Q: The target is the type II secretory pathway predicted ATPase ExeA.

Its sequence is: MLIGEVAIYDFINATSEMASRFDLIAVPRWQYDETYLMLLDSLEAALPLARSSDLSNQPLARLIYSLSEGLIGEIVAIVTKAAVAATRSGSERITKATLDELRHVPISQRRNSALRESLL

The starting antibody Fv is: VH: EVQLVESGGGLVQPGGSLRLSCAASGFTIIYMQMNWVRQAPGKGLEWVGEIQPIFKGSTTHYAESVKGRFTISRDDSKNSLYLQMNSLKTEDTAVYYCARQLLIGMSGSGRRGGLDPWGQGTTVTVSS VL: DIVMTQTPLSLSVTPGQPASISCKSSQSLLDSKGNTLLNWVLQKPGQSPQRLIYEVSNRFSGVPDRFSGSGSGTDFTLKISRVEAEDVGVYYCMQILEPPTFGQGTKLEIK

Predicted starting complex, target first:
């Protein structure tokens, strides 16, 4: 629950405003390169978590990339959800377990899941 | 390669206006905190202002000496930073640098590592 | 604003000898995560500023190990163990806890 942490609420509002400015699905994919790692660093610097998460290091950088498929909207959504979870749990750090527990389904697999369900 | 290149400096009379540009390559400017820093002839470095990354609402802050006269903006399509300088004074004469807030990601999880890179600077001379 | 005060403002050193530059801040530079946000910057003659040291003591890649930073609280020091001709220029301490402010600079010359 967000009501115990004013800083996480401000972060959610700022990233929600960013998402509303873009059609996040239509934006070109990021490549896995130095620029992507710098994006994660900038995003982490804006997080209101007390502990460092090291988002731009392995294994987190690769896992976030795999889940997001390089889409900026998915990257921001994954990190935002993970930060909320870390705040609510009191751990104040995003870990691999934090990301795994999100149960985030990459966008391409959502289409595949919907197609599979329509065939049943 | 990460690079910043300033342009737009020149000679201007007191009370005039000038717009400086800073073209970024090797990174995407809207995701980084960017700064303007100036250096008067024979003097040290003075911070002028900043613009925060889009994740922090792109908010701007200015040194007291320039508040109300200078405005920082970005053009995302050109990956460029701007400094609009109005009501110029002789004390605004300086070399103007743009500089990126460096983050120590590989070693420090988004910790702030100072300013890097710096551009080559562009000279503004305000004189009658 | 956080005021940064450097001493000396000018330093003339025989090649191969050590140099020491002091920087004092008007308040603690400790952030909420326990990092001390004190940087050192070098401006060589005719060049733009370049990074040297972050968080008091950490050298950036490519900075020779003869450069070392130390300090805590509000008192910080940059040392060069053996000055070389390429070290000439103006050294600035800089805080980034708030919008950046710089010391006055210390001009290093070879005599």

A: The structures and binding outcomes here are all predictions, with no measurements behind them.

Q: With the heavy chain (HC) and light chain (LC) each numbered sequentially, what does HC G110→A do?

A: Predicted affinity is far lower. The CDR-H3 glycine only grazes target D41 and A45, and the alanine mutant cannot be placed reliably on the target. Such light contacts do not explain the loss, though the loop may need glycine's small size or backbone freedom.

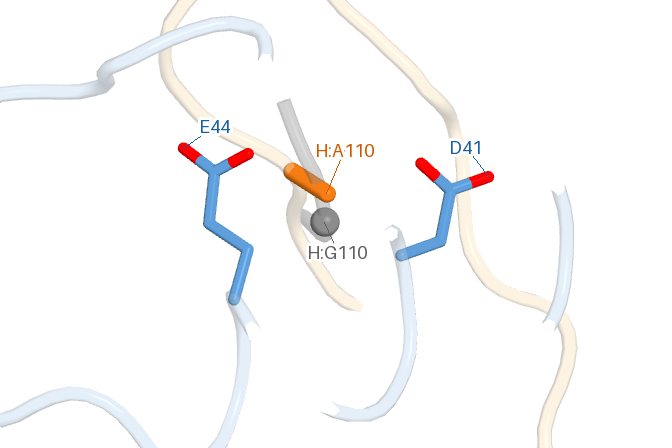
HC G110→A laid onto the earlier design's pose, with the old side chain in gray, the new one in orange, and target D41 and E44 in blue. Throughout, dashed lines are the polar contacts of just the one model drawn; some don't hold up in repeat predictions, and the text doesn't count them.

Q: What about HC Y31→S, in CDR-H1?

A: It is predicted to be strongly deleterious. The tyrosine rests against target W30, L39 and I72, and its backbone hydrogen-bonds to target S42. With serine, no dependable binding mode emerges, probably because a small polar group cannot cover that hydrophobic patch.

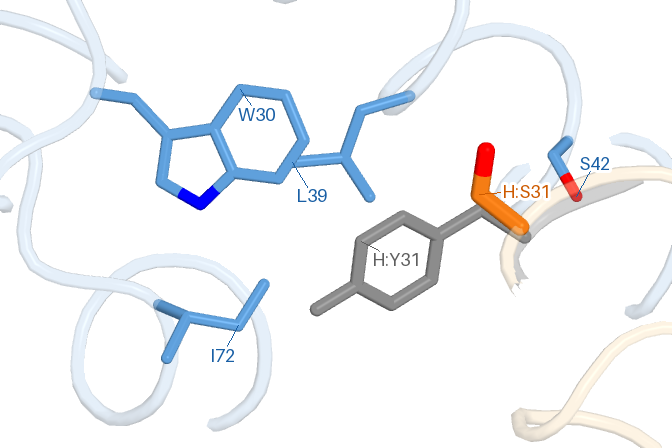
HC Y31→S laid onto the earlier design's pose, with target W30, L39, S42 and I72.

Q: How does HC I54→L fare?

A: It is predicted to diminish binding sharply. The CDR-H2 isoleucine lies against target M18 and F22, whereas the leucine mutant's placement is uncertain. The two side chains share size and hydrophobicity, so the position of the branch seems to matter.

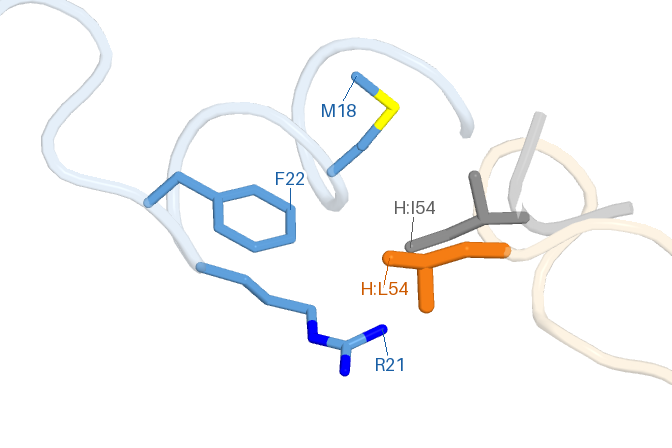
HC I54→L overlaid on the earlier design's pose, beside target M18, R21 and F22.

Q: And next door, HC F55→V?

A: The predicted effect is strongly negative. The phenylalanine nestles among target M18, L39, S42 and L43, and the valine mutant has no trustworthy pose. Valine is still nonpolar, but presumably too short to span these helical residues.

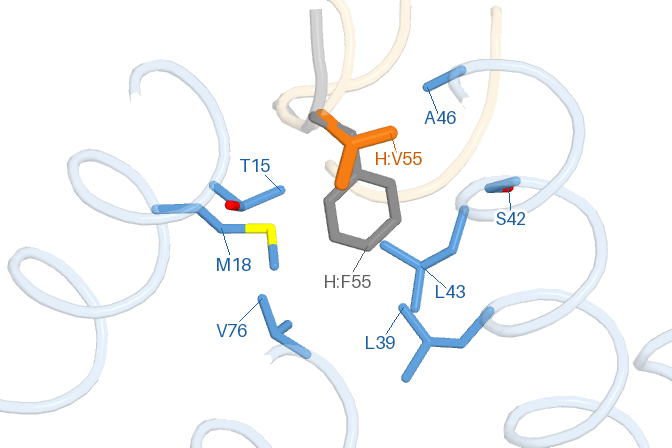
HC F55→V with surrounding target residues, including M18, L39, S42 and L43.

Q: What happens with HC Y31→L?

A: This substitution is predicted to destabilize the complex severely. The tyrosine's contacts with target W30, L39 and I72 give way to an ill-defined arrangement. Hydrophobicity alone appears insufficient, which suggests that the patch prefers a broad, flat ring.

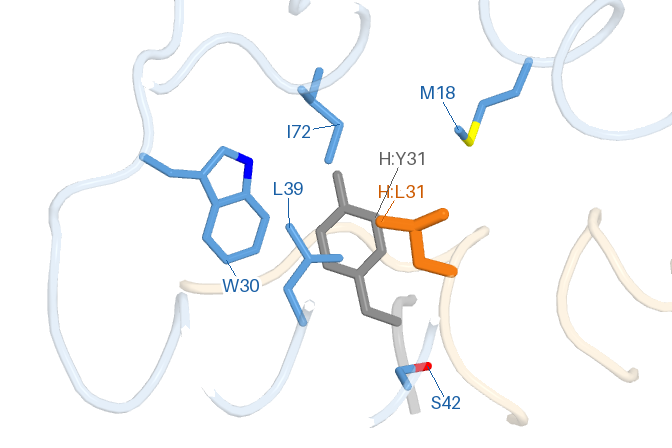
HC Y31→L among target M18, W30, L39, S42 and I72.

Q: What is the result of HC I54→T?

A: Predicted affinity is much lower, so the starting sequence remains the best design so far. The mutant lacks a reliable pose. Threonine branches where isoleucine does, but it is shorter and carries a hydroxyl, likely a poor match for nonpolar target M18 and F22.

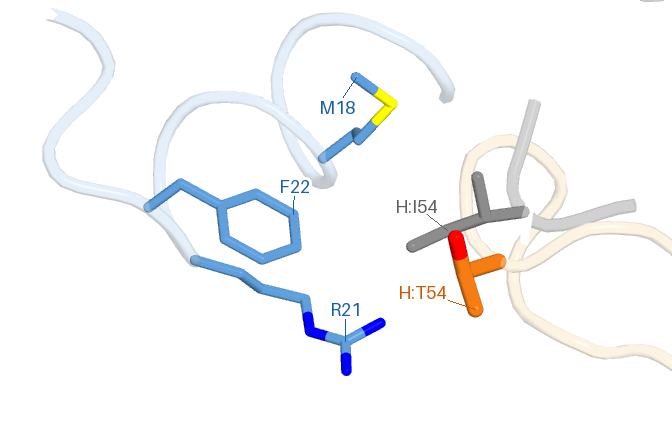
HC I54→T laid onto the earlier design's pose, near target M18, R21 and F22.

Q: What does HC I104→P do in CDR-H3?

A: It is predicted to boost binding greatly, and this mutant becomes the best design so far. Neither isoleucine nor proline keeps a consistent contact with the target. The gains lie elsewhere, as HC R100 now meets target M38 and HC M106 meets target D54. Proline restricts the backbone, so it may hold the loop in a shape that presents those neighbors better.

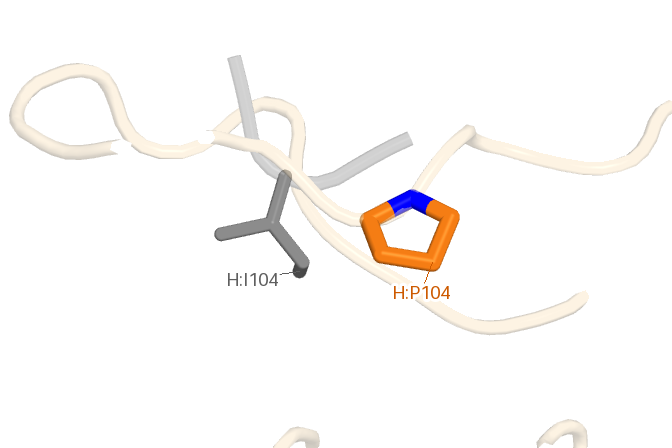
HC I104→P, with no target residue near enough to be drawn.

Q: With HC P104 carried forward, how does HC F55→N compare?

A: Its predicted effect is negative, and large. The ring's fit against target M18, L39, S42 and L43 is lost, with no convincing pose to replace it. A small polar amide is probably ill suited to this mostly greasy surface.

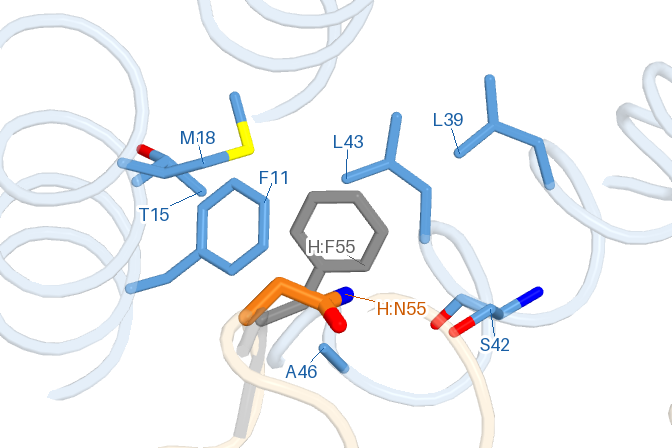
HC F55→N overlaid on the earlier design's pose, with target residues including M18, L39, S42 and L43.

Q: And HC M106→S?

A: This is predicted to be beneficial, and it joins HC P104 in the best design so far. The methionine leans on target D54. The serine instead sits against target N57 and hydrogen-bonds to the backbones of target S56 and N57, with further bonds to S56 from its own side chain and backbone. LC K33 also gains contact with target S52. A smaller residue may let CDR-H3 settle more easily against this polar target loop.

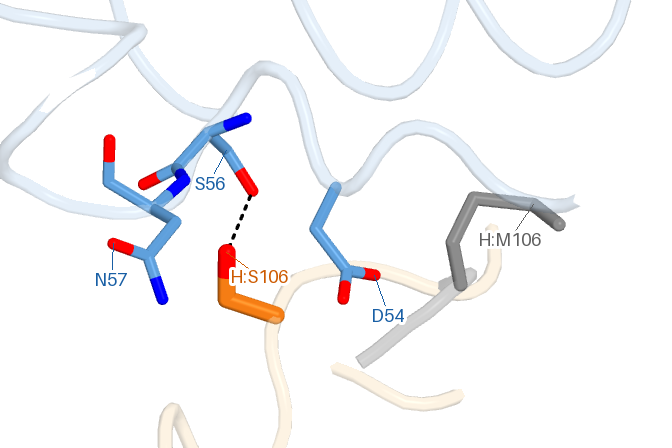
HC M106→S with the old binder laid onto the new pose, beside target D54, S56 and N57.

Q: On that background, what comes of HC Y31→F?

A: It is predicted to be neutral, and tyrosine stays. Phenylalanine keeps the contacts with target W30, L39 and I72 and the backbone hydrogen bond to target S42, though not the contact that tyrosine now has with target M18. The backbone bond from HC S106 to target S56 and the contact of LC K33 with target S52 also drop out, at no evident cost. Set beside serine and leucine, this suggests that the aromatic ring matters and its hydroxyl is dispensable.

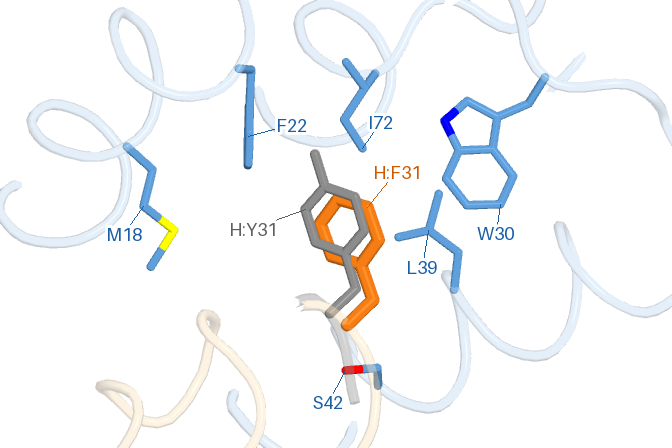
HC Y31→F among target M18, F22, W30, L39, S42 and I72.

Q: What about HC P53→D, in CDR-H2?

A: Predicted affinity is essentially unchanged, so the substitution is not kept. Proline and aspartate both merely brush target S42. HC K56 gains contact with target A45, while HC S106 loses its backbone bond to target S56. The loop apparently does not depend on proline here.

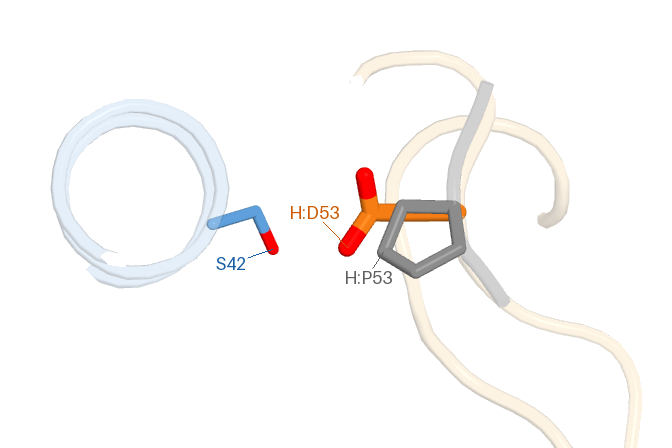
HC P53→D next to target S42.

Q: How does HC M32→L turn out?

A: It is predicted to diminish binding, and methionine is retained. This CDR-H1 residue presses against target M38, which leucine hardly reaches. HC R100 loses its own contact with target M38, and LC K33 parts from target S52. Methionine's longer, flexible chain plausibly fits where a branched one falls short.

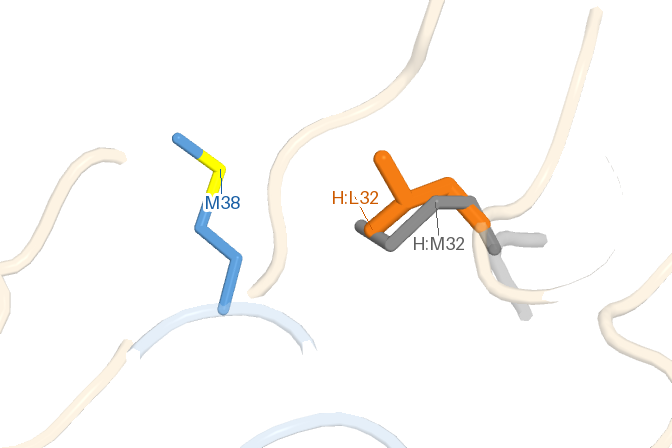
HC M32→L next to target M38.

Q: And HC I54→M?

A: Predicted affinity is lower than for the best design so far, which keeps its isoleucine. Both residues contact target M18 on this background, so the contacts do not account for the difference. Together with leucine and threonine, the result hints that the site prefers isoleucine's combination of a nonpolar surface and a branch close to the backbone.

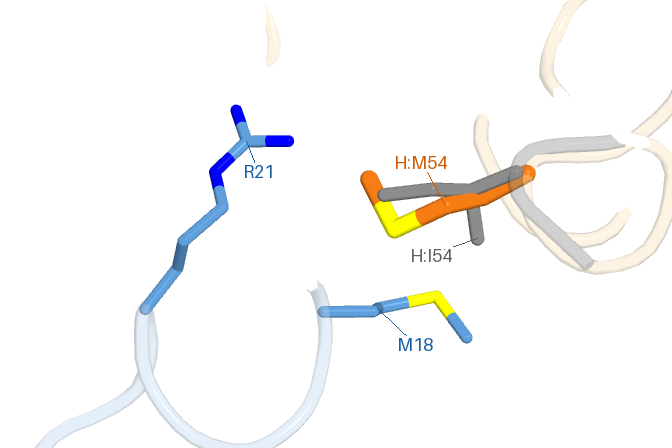
HC I54→M beside target M18 and R21.

Q: What does HC P53→S do?

A: It is predicted to stabilize the complex, and it enters the best design so far. Where proline only skims target S42, serine forms a hydrogen bond with it, although HC S106 loses its backbone bond to target S56. The short hydroxyl side chain seems to have a suitable reach and geometry. Polarity alone is an unlikely explanation, since aspartate makes no such bond and brings no gain.

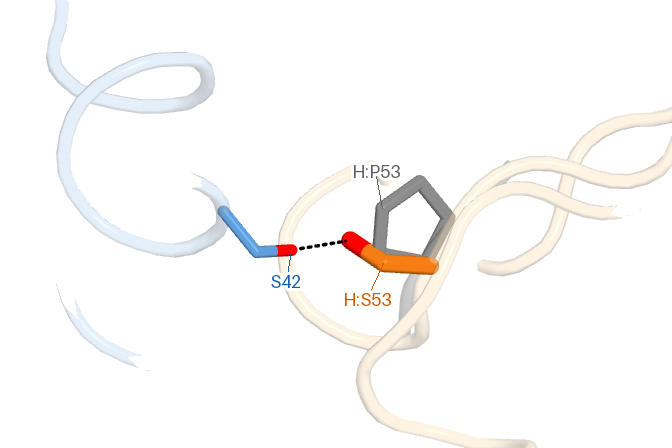
HC P53→S next to target S42.

Q: With HC S53 in place, what is the effect of HC S106→G?

A: The predicted effect is neutral, and serine stays. In the best design so far, this serine now touches and hydrogen-bonds to target D54, while glycine makes only glancing contact with target D41 and S56. Since losing the hydroxyl has no clear cost, the earlier gain here may owe more to removing methionine's bulk than to any particular hydrogen bond.

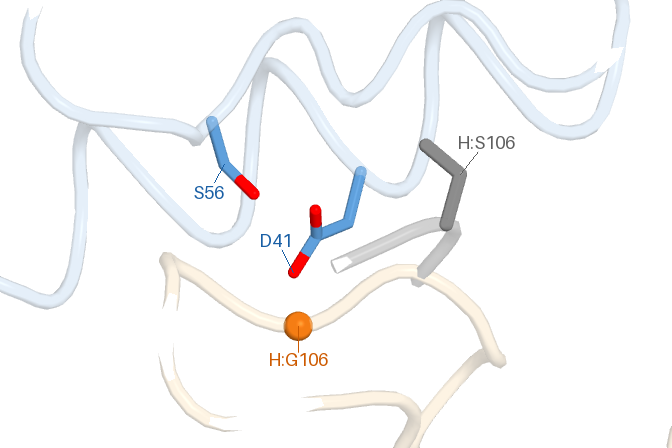
HC S106→G with the old binder laid onto the new pose, near target D41 and S56.

Q: How does HC F55→H fare?

A: It is predicted to be highly deleterious and is not adopted. Phenylalanine here contacts target M18, L39, S42, L43 and V76, while the histidine mutant cannot be positioned with any certainty. Histidine is aromatic but smaller and more polar. With valine and asparagine also disfavored, the site appears to need both size and hydrophobicity.

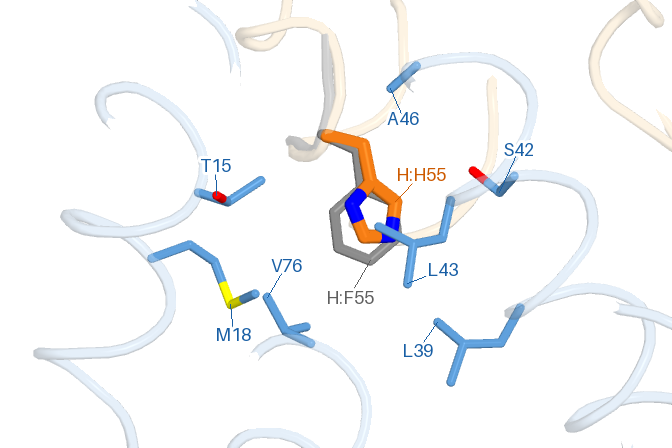
HC F55→H laid onto the earlier design's pose, with target residues including M18, L39, S42, L43 and V76.

Q: Which design is best overall?

A: It is the one combining HC P53→S, I104→P and M106→S, with the LC unchanged. Its predicted affinity is far higher than the starting design's, and its interface is modelled with confidence.

Its sequence is: VH: EVQLVESGGGLVQPGGSLRLSCAASGFTIIYMQMNWVRQAPGKGLEWVGEIQSIFKGSTTHYAESVKGRFTISRDDSKNSLYLQMNSLKTEDTAVYYCARQLLPGSSGSGRRGGLDPWGQGTTVTVSS VL: DIVMTQTPLSLSVTPGQPASISCKSSQSLLDSKGNTLLNWVLQKPGQSPQRLIYEVSNRFSGVPDRFSGSGSGTDFTLKISRVEAEDVGVYYCMQILEPPTFGQGTKLEIK

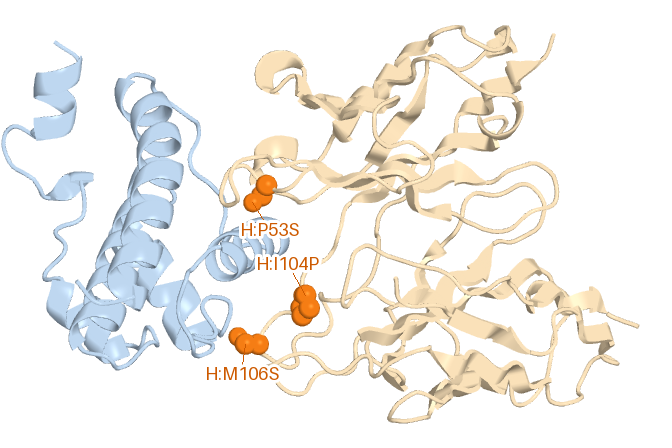
The whole final complex, with the target in pale blue, the binder in pale orange, and side chains that differ from the start as orange spheres.

Q: What does this target want from a binder?

A: The predictions favor a hydrophobic core supplied by CDR-H1 and CDR-H2. That means tyrosine or phenylalanine at HC 31 against target W30, L39 and I72, isoleucine at HC 54 against target M18, and phenylalanine at HC 55 among target M18, L39, L43 and V76. Beside these, methionine is preferred at HC 32 to reach target M38, and serine at HC 53 to hydrogen-bond with target S42.

In CDR-H3, they favor residues that probably act through loop shape and clearance: proline at HC 104, serine or glycine at HC 106, and glycine at HC 110. In the modelled complex, HC R100 and L102 also contact target M38, HC L103 meets target S42, and HC R111 forms salt bridges with target E34 and D41, though no mutant tests these positions.

The predictions argue against removing the ring at HC 31, putting a smaller or more polar residue at HC 55, or placing methionine at HC 106 or alanine at HC 110. Even conservative hydrophobic swaps at HC 32 and 54 lower predicted affinity, so this surface appears to select for side-chain shape as well as hydrophobicity.